# Minibinder variants against a Methanobrevibacter metal-binding protein

The target was a metal-binding protein from Methanobrevibacter.

Target sequence: MKGISKLTADVDVAEFVEKYVDVERFQGLCKDCEDYGKNWSCPPFEFEVMDVWNSFNKLKIIAFKIDFDEDELVREYDDRELDFILKRVERMKIKLMNEIYMLEDENSYGLFLGKCNLCMKCTREFGMQCKMPFKMRYSIESLGGNVDQCIEDIFDFKILYAENNHLPEYIIFVGGLLYEKNNLE

Starting binder sequence: SLEAYNMAYSLLKEMIDLGEDGAFELFYDLYESVKDNGGDLYDWFIYVYYAYMDLVEELDDDGEDALDRIQDVIERVYKEWLEEKEAQ

Computed backbone of the complex, before any changes:
């Protein structure tokens, strides 16, 4: 692994929602995902997703870009080797998510680098309540955001995935921080 | 509880220096102790995974081989428990 870069941008939530959020479209796409109804951080939700977006004025988009060494990029990995590499990448997300937690205060809400991975198997699969409700966070994509287009527009990167038993040139994880709470209760 | 977390964390630290079979036996023995004493295994595995995540934060790249073994051991025992629950 060559290194990890951090990319950030602050945007108005109203503008982000107009350009990148389409809850109806992305919930329709999520019905075909293996995590639908199986992870508390993923649809379907019992709350109105737009209420989350509308509660804040600003969004800090936080992307972590993992670059691989040239030797890693040219190598073809069997399925077991690739599984080990992807598990190590998942462990890096644990450390990186702590950076987002550390930015939170009473007027902000962090967004995960993907689906919640706080438990080995999410309790939703067993029909049980979330065991870590105070630590679980939603992601931009689970809240209906077009992360791929957002990252391409703002940072000029395409999100890549491992294919054909090779590593991508890089992996990007995208989370964020909703801040400047606009409601007083 | 804090006690469950501390026991899990201490056990995972001991596993760092063990080979695959030794790490499995050590973890499996604690798992069986919790199960045989009527412990809540759903909550226990949550504390185990919490301790594992803290160990991930604590260790550098030098610890990746140990973390691979520890994660594999936890997952194997967890899968065995789920299969037993589903069977009866």
């Amino acid at each position: 692994m060559k290194g990890i870069s951090k990319l950030t941008a602050d945007v108005d939530v109203a503008e982000f929602v107009e350009k990148y959020v389409d809850v109806e479209r992305f919930q329709g796409l999520c019905k075909d995902c293996e995590d639908y109804g199986k992870n508390w951080s993923c649809p379907p939700f019992e709350f109105e997703v737009m209420d989350v977006w509308n509660s804040f004025n600003k969004l800090k988009i936080i992307a972590f870009k993992i670059d691989f060494d040239e030797d890693e990029l040219v190598r073809e990995y069997d399925d077991r080797e690739l599984d080990f590499i992807l598990k190590r990448v998942e462990r890096m997300k644990i450390k990186l998510m702590n950076e987002i937690y550390m930015l939170e205060d009473e007027n902000s809400y962090g967004l995960f680098l993907g689906k919640c991975n706080l438990c080995m198997k999410c309790t939703r699969e067993f029909g049980m309540q979330c065991k870590m409700p105070f630590k679980m966070r939603y992601s931009i994509e689970s809240l209906g955001g077009n992360v791929d287009q957002c990252i391409e527009d703002i940072f000029d990167f395409k999100i890549l995935y491992a294919e054909n038993n090779h590593l991508p040139e890089y992996i990007i994880f995208v989370g964020g921080l909703l801040y400047e709470k606009n409601n007083l209760e | 509880s804090l006690e469950a977390y501390n026991m899990a964390y201490s056990l995972l630290k001991e596993m760092i220096d063990l080979g695959e079979d030794g790490a499995f036996e050590l973890f499996y023995d604690l798992y069986e102790s919790v199960k045989d004493n009527g412990g809540d295994l759903y909550d226990w595995f949550i504390y185990v995974y919490y301790a594992y995540m803290d160990l991930v934060e604590e260790l550098d790249d030098d610890g990746e081989d140990a973390l691979d073994r520890i994660q594999d051991v936890i997952e194997r025992v967890y899968k065995e428990w789920l299969e037993e629950k589903e069977a009866q």

All structures and binding effects described here were computed, and none was measured in an experiment.

Step 1. Y50Q, in binder helix 3, was predicted to be very helpful. The tyrosine had only rested against target M132. Glutamine kept that contact and added hydrogen bonds to target K135 and the backbone of target L118, suggesting that a flexible amide suited this loop's polar groups better than a bulky ring. Binder Y49 lost its hydrogen bond to target N117, while binder I46 gained contact with target C119. The variant became the parent sequence.

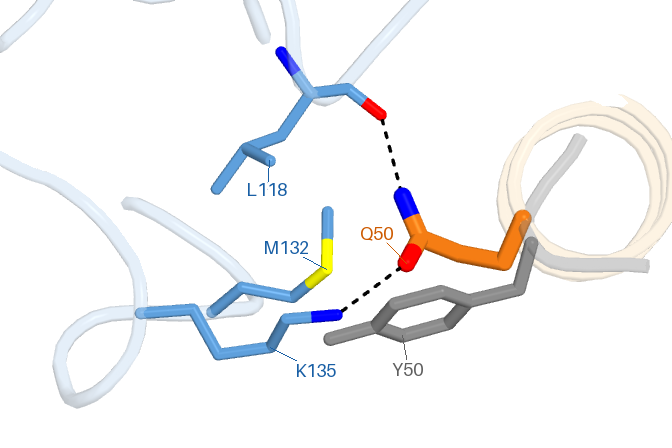
Y50Q with target L118, M132 and K135, showing the old side chain in gray, the new one in orange and target residues in blue. These views use one predicted model apiece and draw its polar contacts as dashes; the text follows the consensus of the predictions, so the two can differ.

Step 2. Together, D61W and L82Q in helix 4 were predicted to be very harmful. Binder D61 had no steady partner, and tryptophan there reached target M92. At position 82, glutamine nearly lost the contact that leucine had made with target F126. Weaker nonpolar packing or the removal of an acid near a basic surface could have been responsible, but the edits were not separated. Neither was kept.

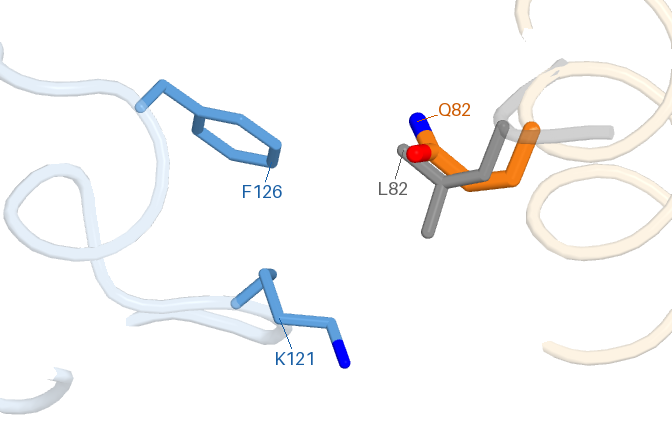
L82Q beside target K121 and F126.

Step 3. The prediction for L59K, at the end of helix 3, was strongly harmful. Binder L59 had hydrogen-bonded to target K95 through its backbone, and the variant could not be placed reliably on the target. Lysine has the same backbone, so that bond alone did not explain the result; leucine may have supported the binder's own fold. The parent sequence retained L59.

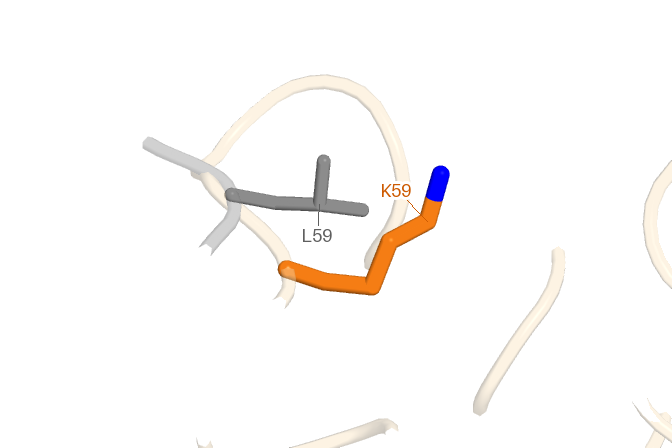
L59K, with no target residue near enough to be drawn.

Step 4. L59M with E75Y, in helices 3 and 4, was predicted to do great harm and was dropped. Binder E75 had formed a salt bridge with target K87 and touched target M120. Tyrosine could not supply that charge, and methionine changed the shape at position 59. With no dependable bound structure, the blame could not be assigned to either edit.

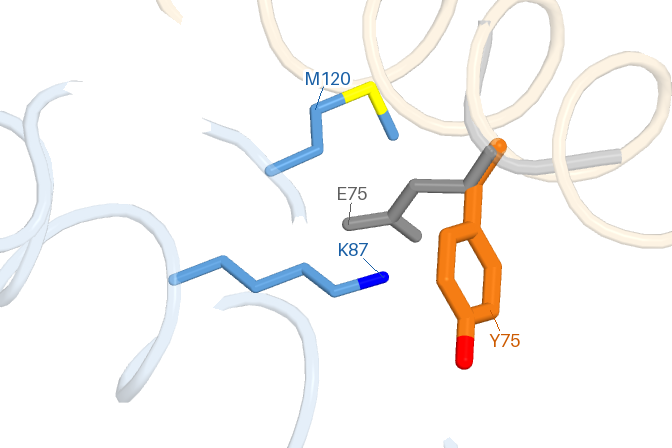
E75Y overlaid on the parent's pose, with target K87 and M120.

Step 5. Y49K and E57N, both in helix 3, were predicted to be helpful. Like the tyrosine, lysine lay along target L118, C119 and M120, and it also restored the hydrogen bond to the target N117 backbone. Asparagine at 57 stayed against target N98 but left target K95. The regained bond may have outweighed the packing lost at binder Y42, Y78 and L82, although neither edit was tested alone. Both entered the parent sequence.

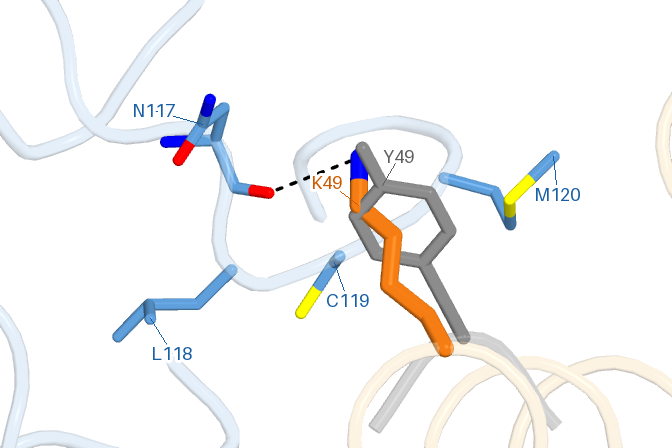
Y49K along target N117, L118, C119 and M120.

Step 6. L67M in helix 4 came out as harmful in the prediction and was not kept. Methionine lay against target R91 as leucine had, but binder Y52 stopped packing against that arginine, and binder Q71 against target K87. The branched leucine may have been better at holding its neighbors in place.

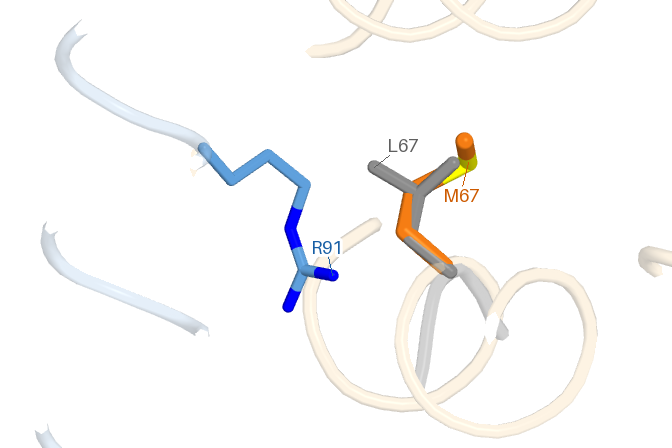
L67M next to target R91.

Step 7. The combination of K49L in helix 3 with L67Q, Q71W and I74W in helix 4 was predicted to be severely harmful. No credible complex emerged. In the parent, binder K49 and Q71 had hydrogen-bonded to target N117 and R91, respectively, and binder I74 had only grazed target M120. Lost polar bonds and crowding by the tryptophans were both plausible causes. The parent sequence stayed unchanged.

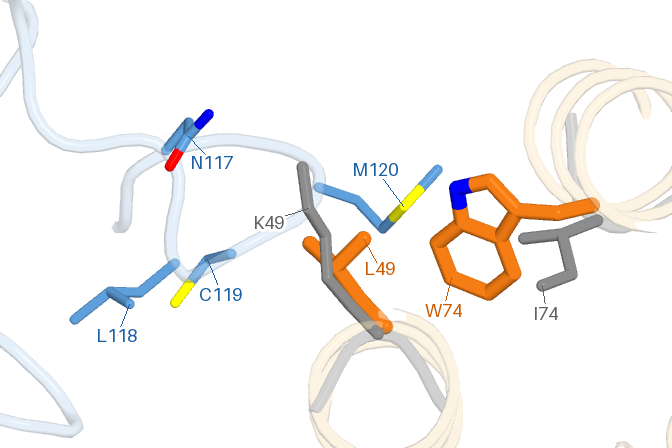
K49L and I74W overlaid on the parent's pose, with target N117, L118, C119 and M120.

Step 8. Y42M plus K49W in helix 3 was predicted to be harmless, leaving the design about level. Methionine gave up the tyrosine's hydrogen bonds to the backbone of target K121 and T123 and sat against target F126 and M128. Tryptophan kept the bond to target N117 and covered target C119 and M120, though not L118. Binder E75, Y78 and L82 gained packing, so gains and losses may have cancelled. The pair was not adopted.

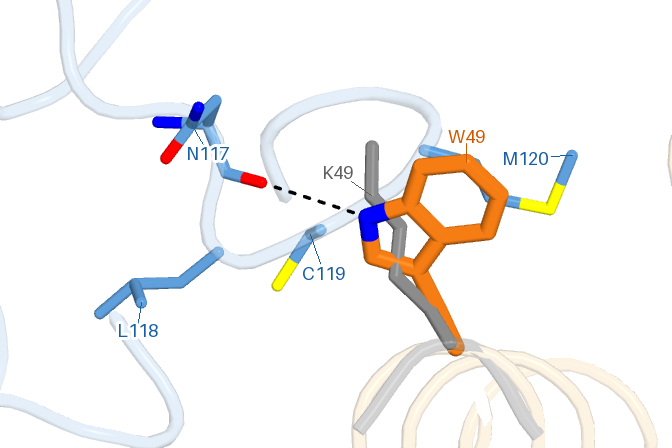
K49W beside target N117, L118, C119 and M120.

Step 9. N57S in helix 3, with D65E, Q71K and Y78A in helix 4, was predicted to be very harmful, and all were discarded. The binding geometry became uncertain. Serine and alanine shortened side chains that had touched target N98 and M120, and glutamate lengthened one paired with target R88. Lysine put a positive charge where glutamine had met target K87 and R91. Any of these could have contributed.

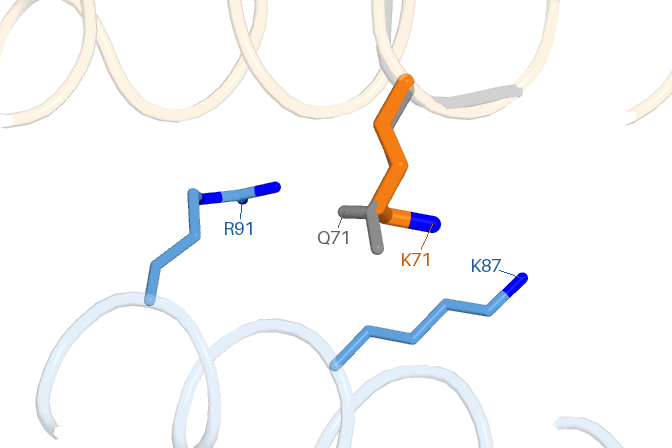
Q71K overlaid on the parent's pose, with target K87 and R91.

Step 10. On its own, M53Q in helix 3 was predicted to be harmless but no real gain. Methionine had touched target I94 and L118. Glutamine kept the former contact and exchanged the latter for a hydrogen bond to the target N117 backbone, apparently an even trade. The parent sequence retained M53.

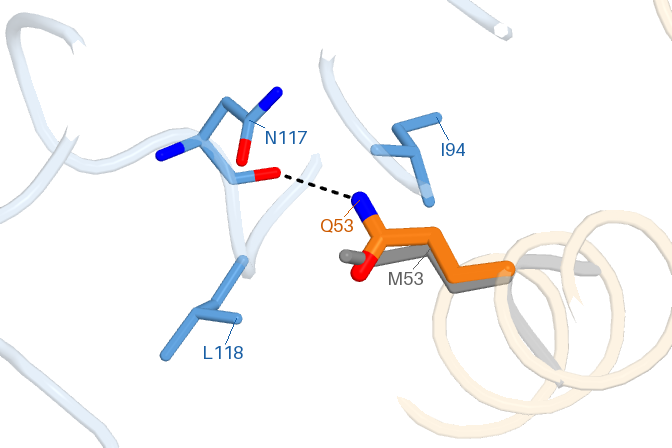
M53Q with target I94, N117 and L118.

Step 11. A large harmful effect was predicted for Y52I in helix 3, which was rejected. The tyrosine had both leaned on target R91 and hydrogen-bonded to it, whereas the variant had no trustworthy placement. Isoleucine lacks the ring and hydroxyl and branches close to the backbone, so it may have filled this space poorly.

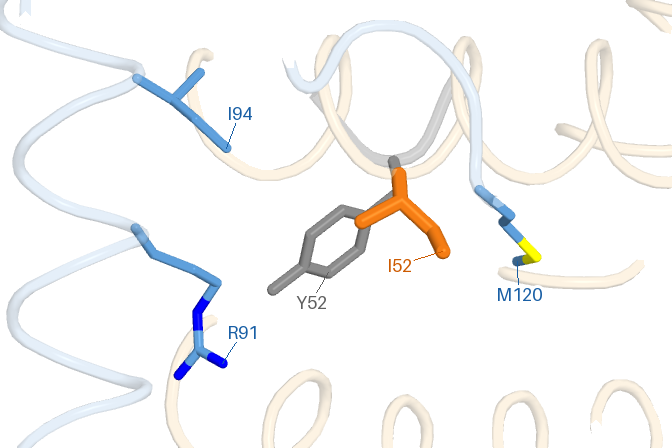
Y52I near target R91, I94 and M120.

Step 12. K49W, M53Q and N57I in helix 3, with E75R in helix 4, were predicted to be helpful. Binder W49 and Q53 both hydrogen-bonded to the target N117 backbone. Isoleucine extended the contact at 57 from target N98 to I94 and K95, and arginine moved the salt bridge at 75 from target K87 to E90. Binder D60 and D61 now paired with target K95, while binder Y52 and L59 lost their hydrogen bonds. The level results of steps 8 and 10 hinted that N57I, E75R or the combination mattered, but no cause was isolated. All four joined the parent sequence.

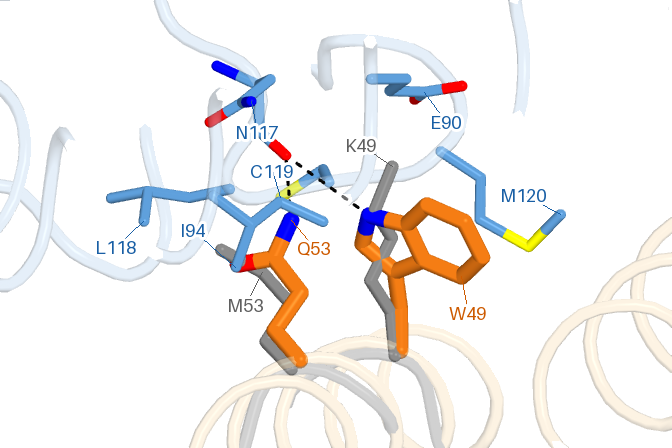
K49W and M53Q with target E90, I94 and N117 through M120.

Step 13. Y52D was predicted to be highly harmful and was not carried forward. By now binder Y52 only brushed target R91, so its contacts did not explain why the variant lacked a reliable bound structure. Taken with Y52I, this suggested that the ring helped shape the binder's surface or brace its helices.

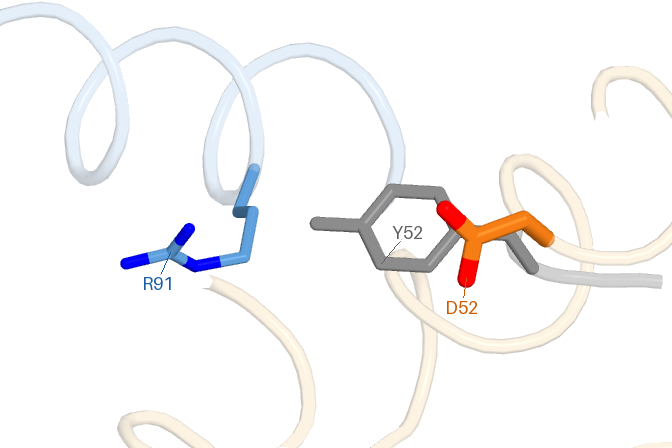
Y52D overlaid on the parent's pose, with target R91.

Step 14. Shortening a helix 3 side chain with Q53N was predicted to be harmful. Asparagine still touched target I94 but made no bond to target N117, and binder Q50 lost its hydrogen bonds to target L118 and K135. Since methionine and glutamine had fared alike here, reach probably mattered more than the amide itself. Q53 stayed.

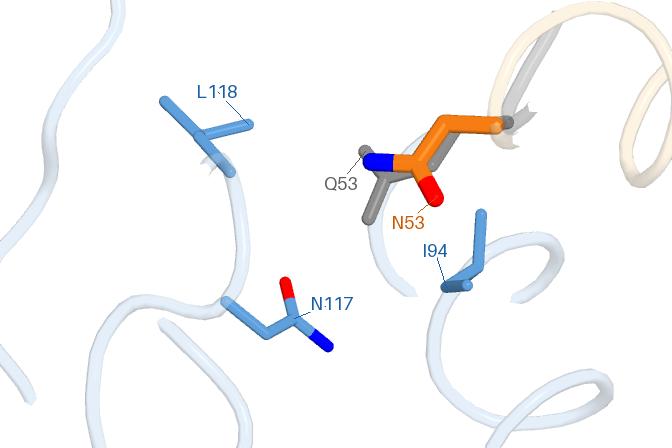
Q53N with target I94, N117 and L118.

Step 15. D43W, F45L and W49T in helix 3, plus D68Y in helix 4, were predicted to be very harmful and were set aside. The edits removed acids that had paired with target K131, K87 and R91, along with the ring covering target C119 and M120. Binder F45 had scarcely reached the target. No convincing complex was obtained, and the individual costs remained unknown.

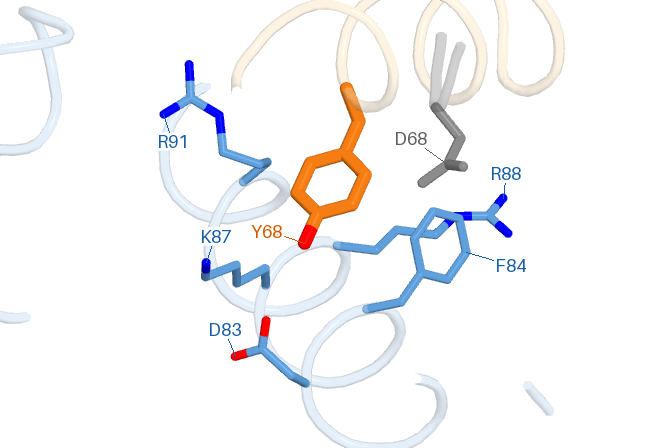
D68Y among target D83, F84, K87, R88 and R91.

Step 16. For Y42M with I57Y in helix 3, the predicted effect was harmful. Methionine kept contact with target F126 but lost M128. Tyrosine at 57 hydrogen-bonded to target N98 but left I94 and K95, and the salt bridges from binder D60 and D61 to target K95 disappeared. Y42M had been tolerated in step 8, which pointed tentatively to I57Y, although the backgrounds differed. Neither edit was kept.

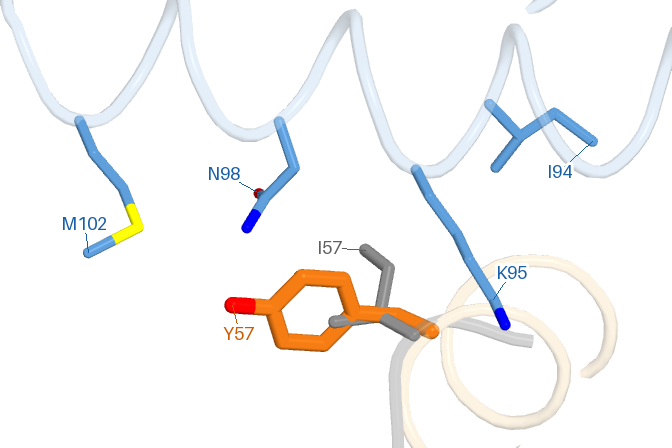
I57Y with target I94, K95, N98 and M102.

The best design came from step 12 and differed from the start by Y49W, Y50Q, M53Q, E57I and E75R. It was predicted to be far better than the starting binder, with a confidently modelled interface.

Final binder sequence: SLEAYNMAYSLLKEMIDLGEDGAFELFYDLYESVKDNGGDLYDWFIYVWQAYQDLVIELDDDGEDALDRIQDVIRRVYKEWLEEKEAQ

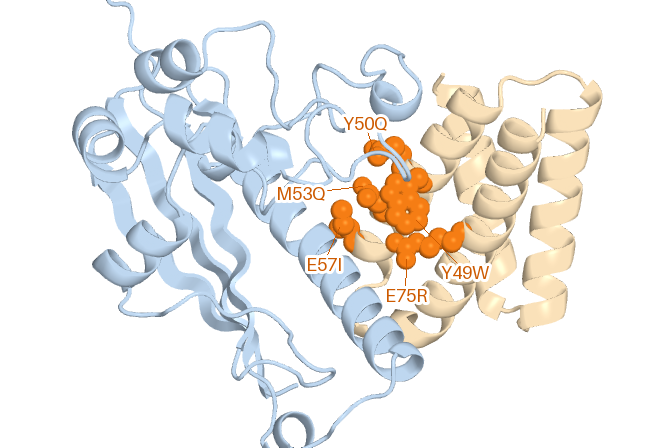
The final complex, with the target in pale blue, the binder in pale orange and side chains that differ from the start as orange spheres.

Against the target's loops, the predictions favored helix 3 side chains that could both pack and hydrogen-bond to the backbone of N117 and L118. Glutamine at binder position 50 gave the clearest single gain. Position 49 accepted tryptophan or lysine, and 53 needed the length of glutamine or methionine. Binder Y42, I46, V56, I57, Y78 and L82 supplied the surrounding packing.

The favored charge pattern placed acids at binder 43, 60, 61, 64, 68 and 72, facing target K131, K95, R91 and K87. Binder R75 faced target E90, and neutral binder Q71 bridged target E90 and R91. The predictions also favored keeping binder Y52, L59 and L67 despite their modest direct contacts, and avoiding a shorter side chain at 53. On the weaker evidence of combined edits, they argued against aromatic rings at binder 43, 57, 61 or 68, and against bulk or positive charge at 71.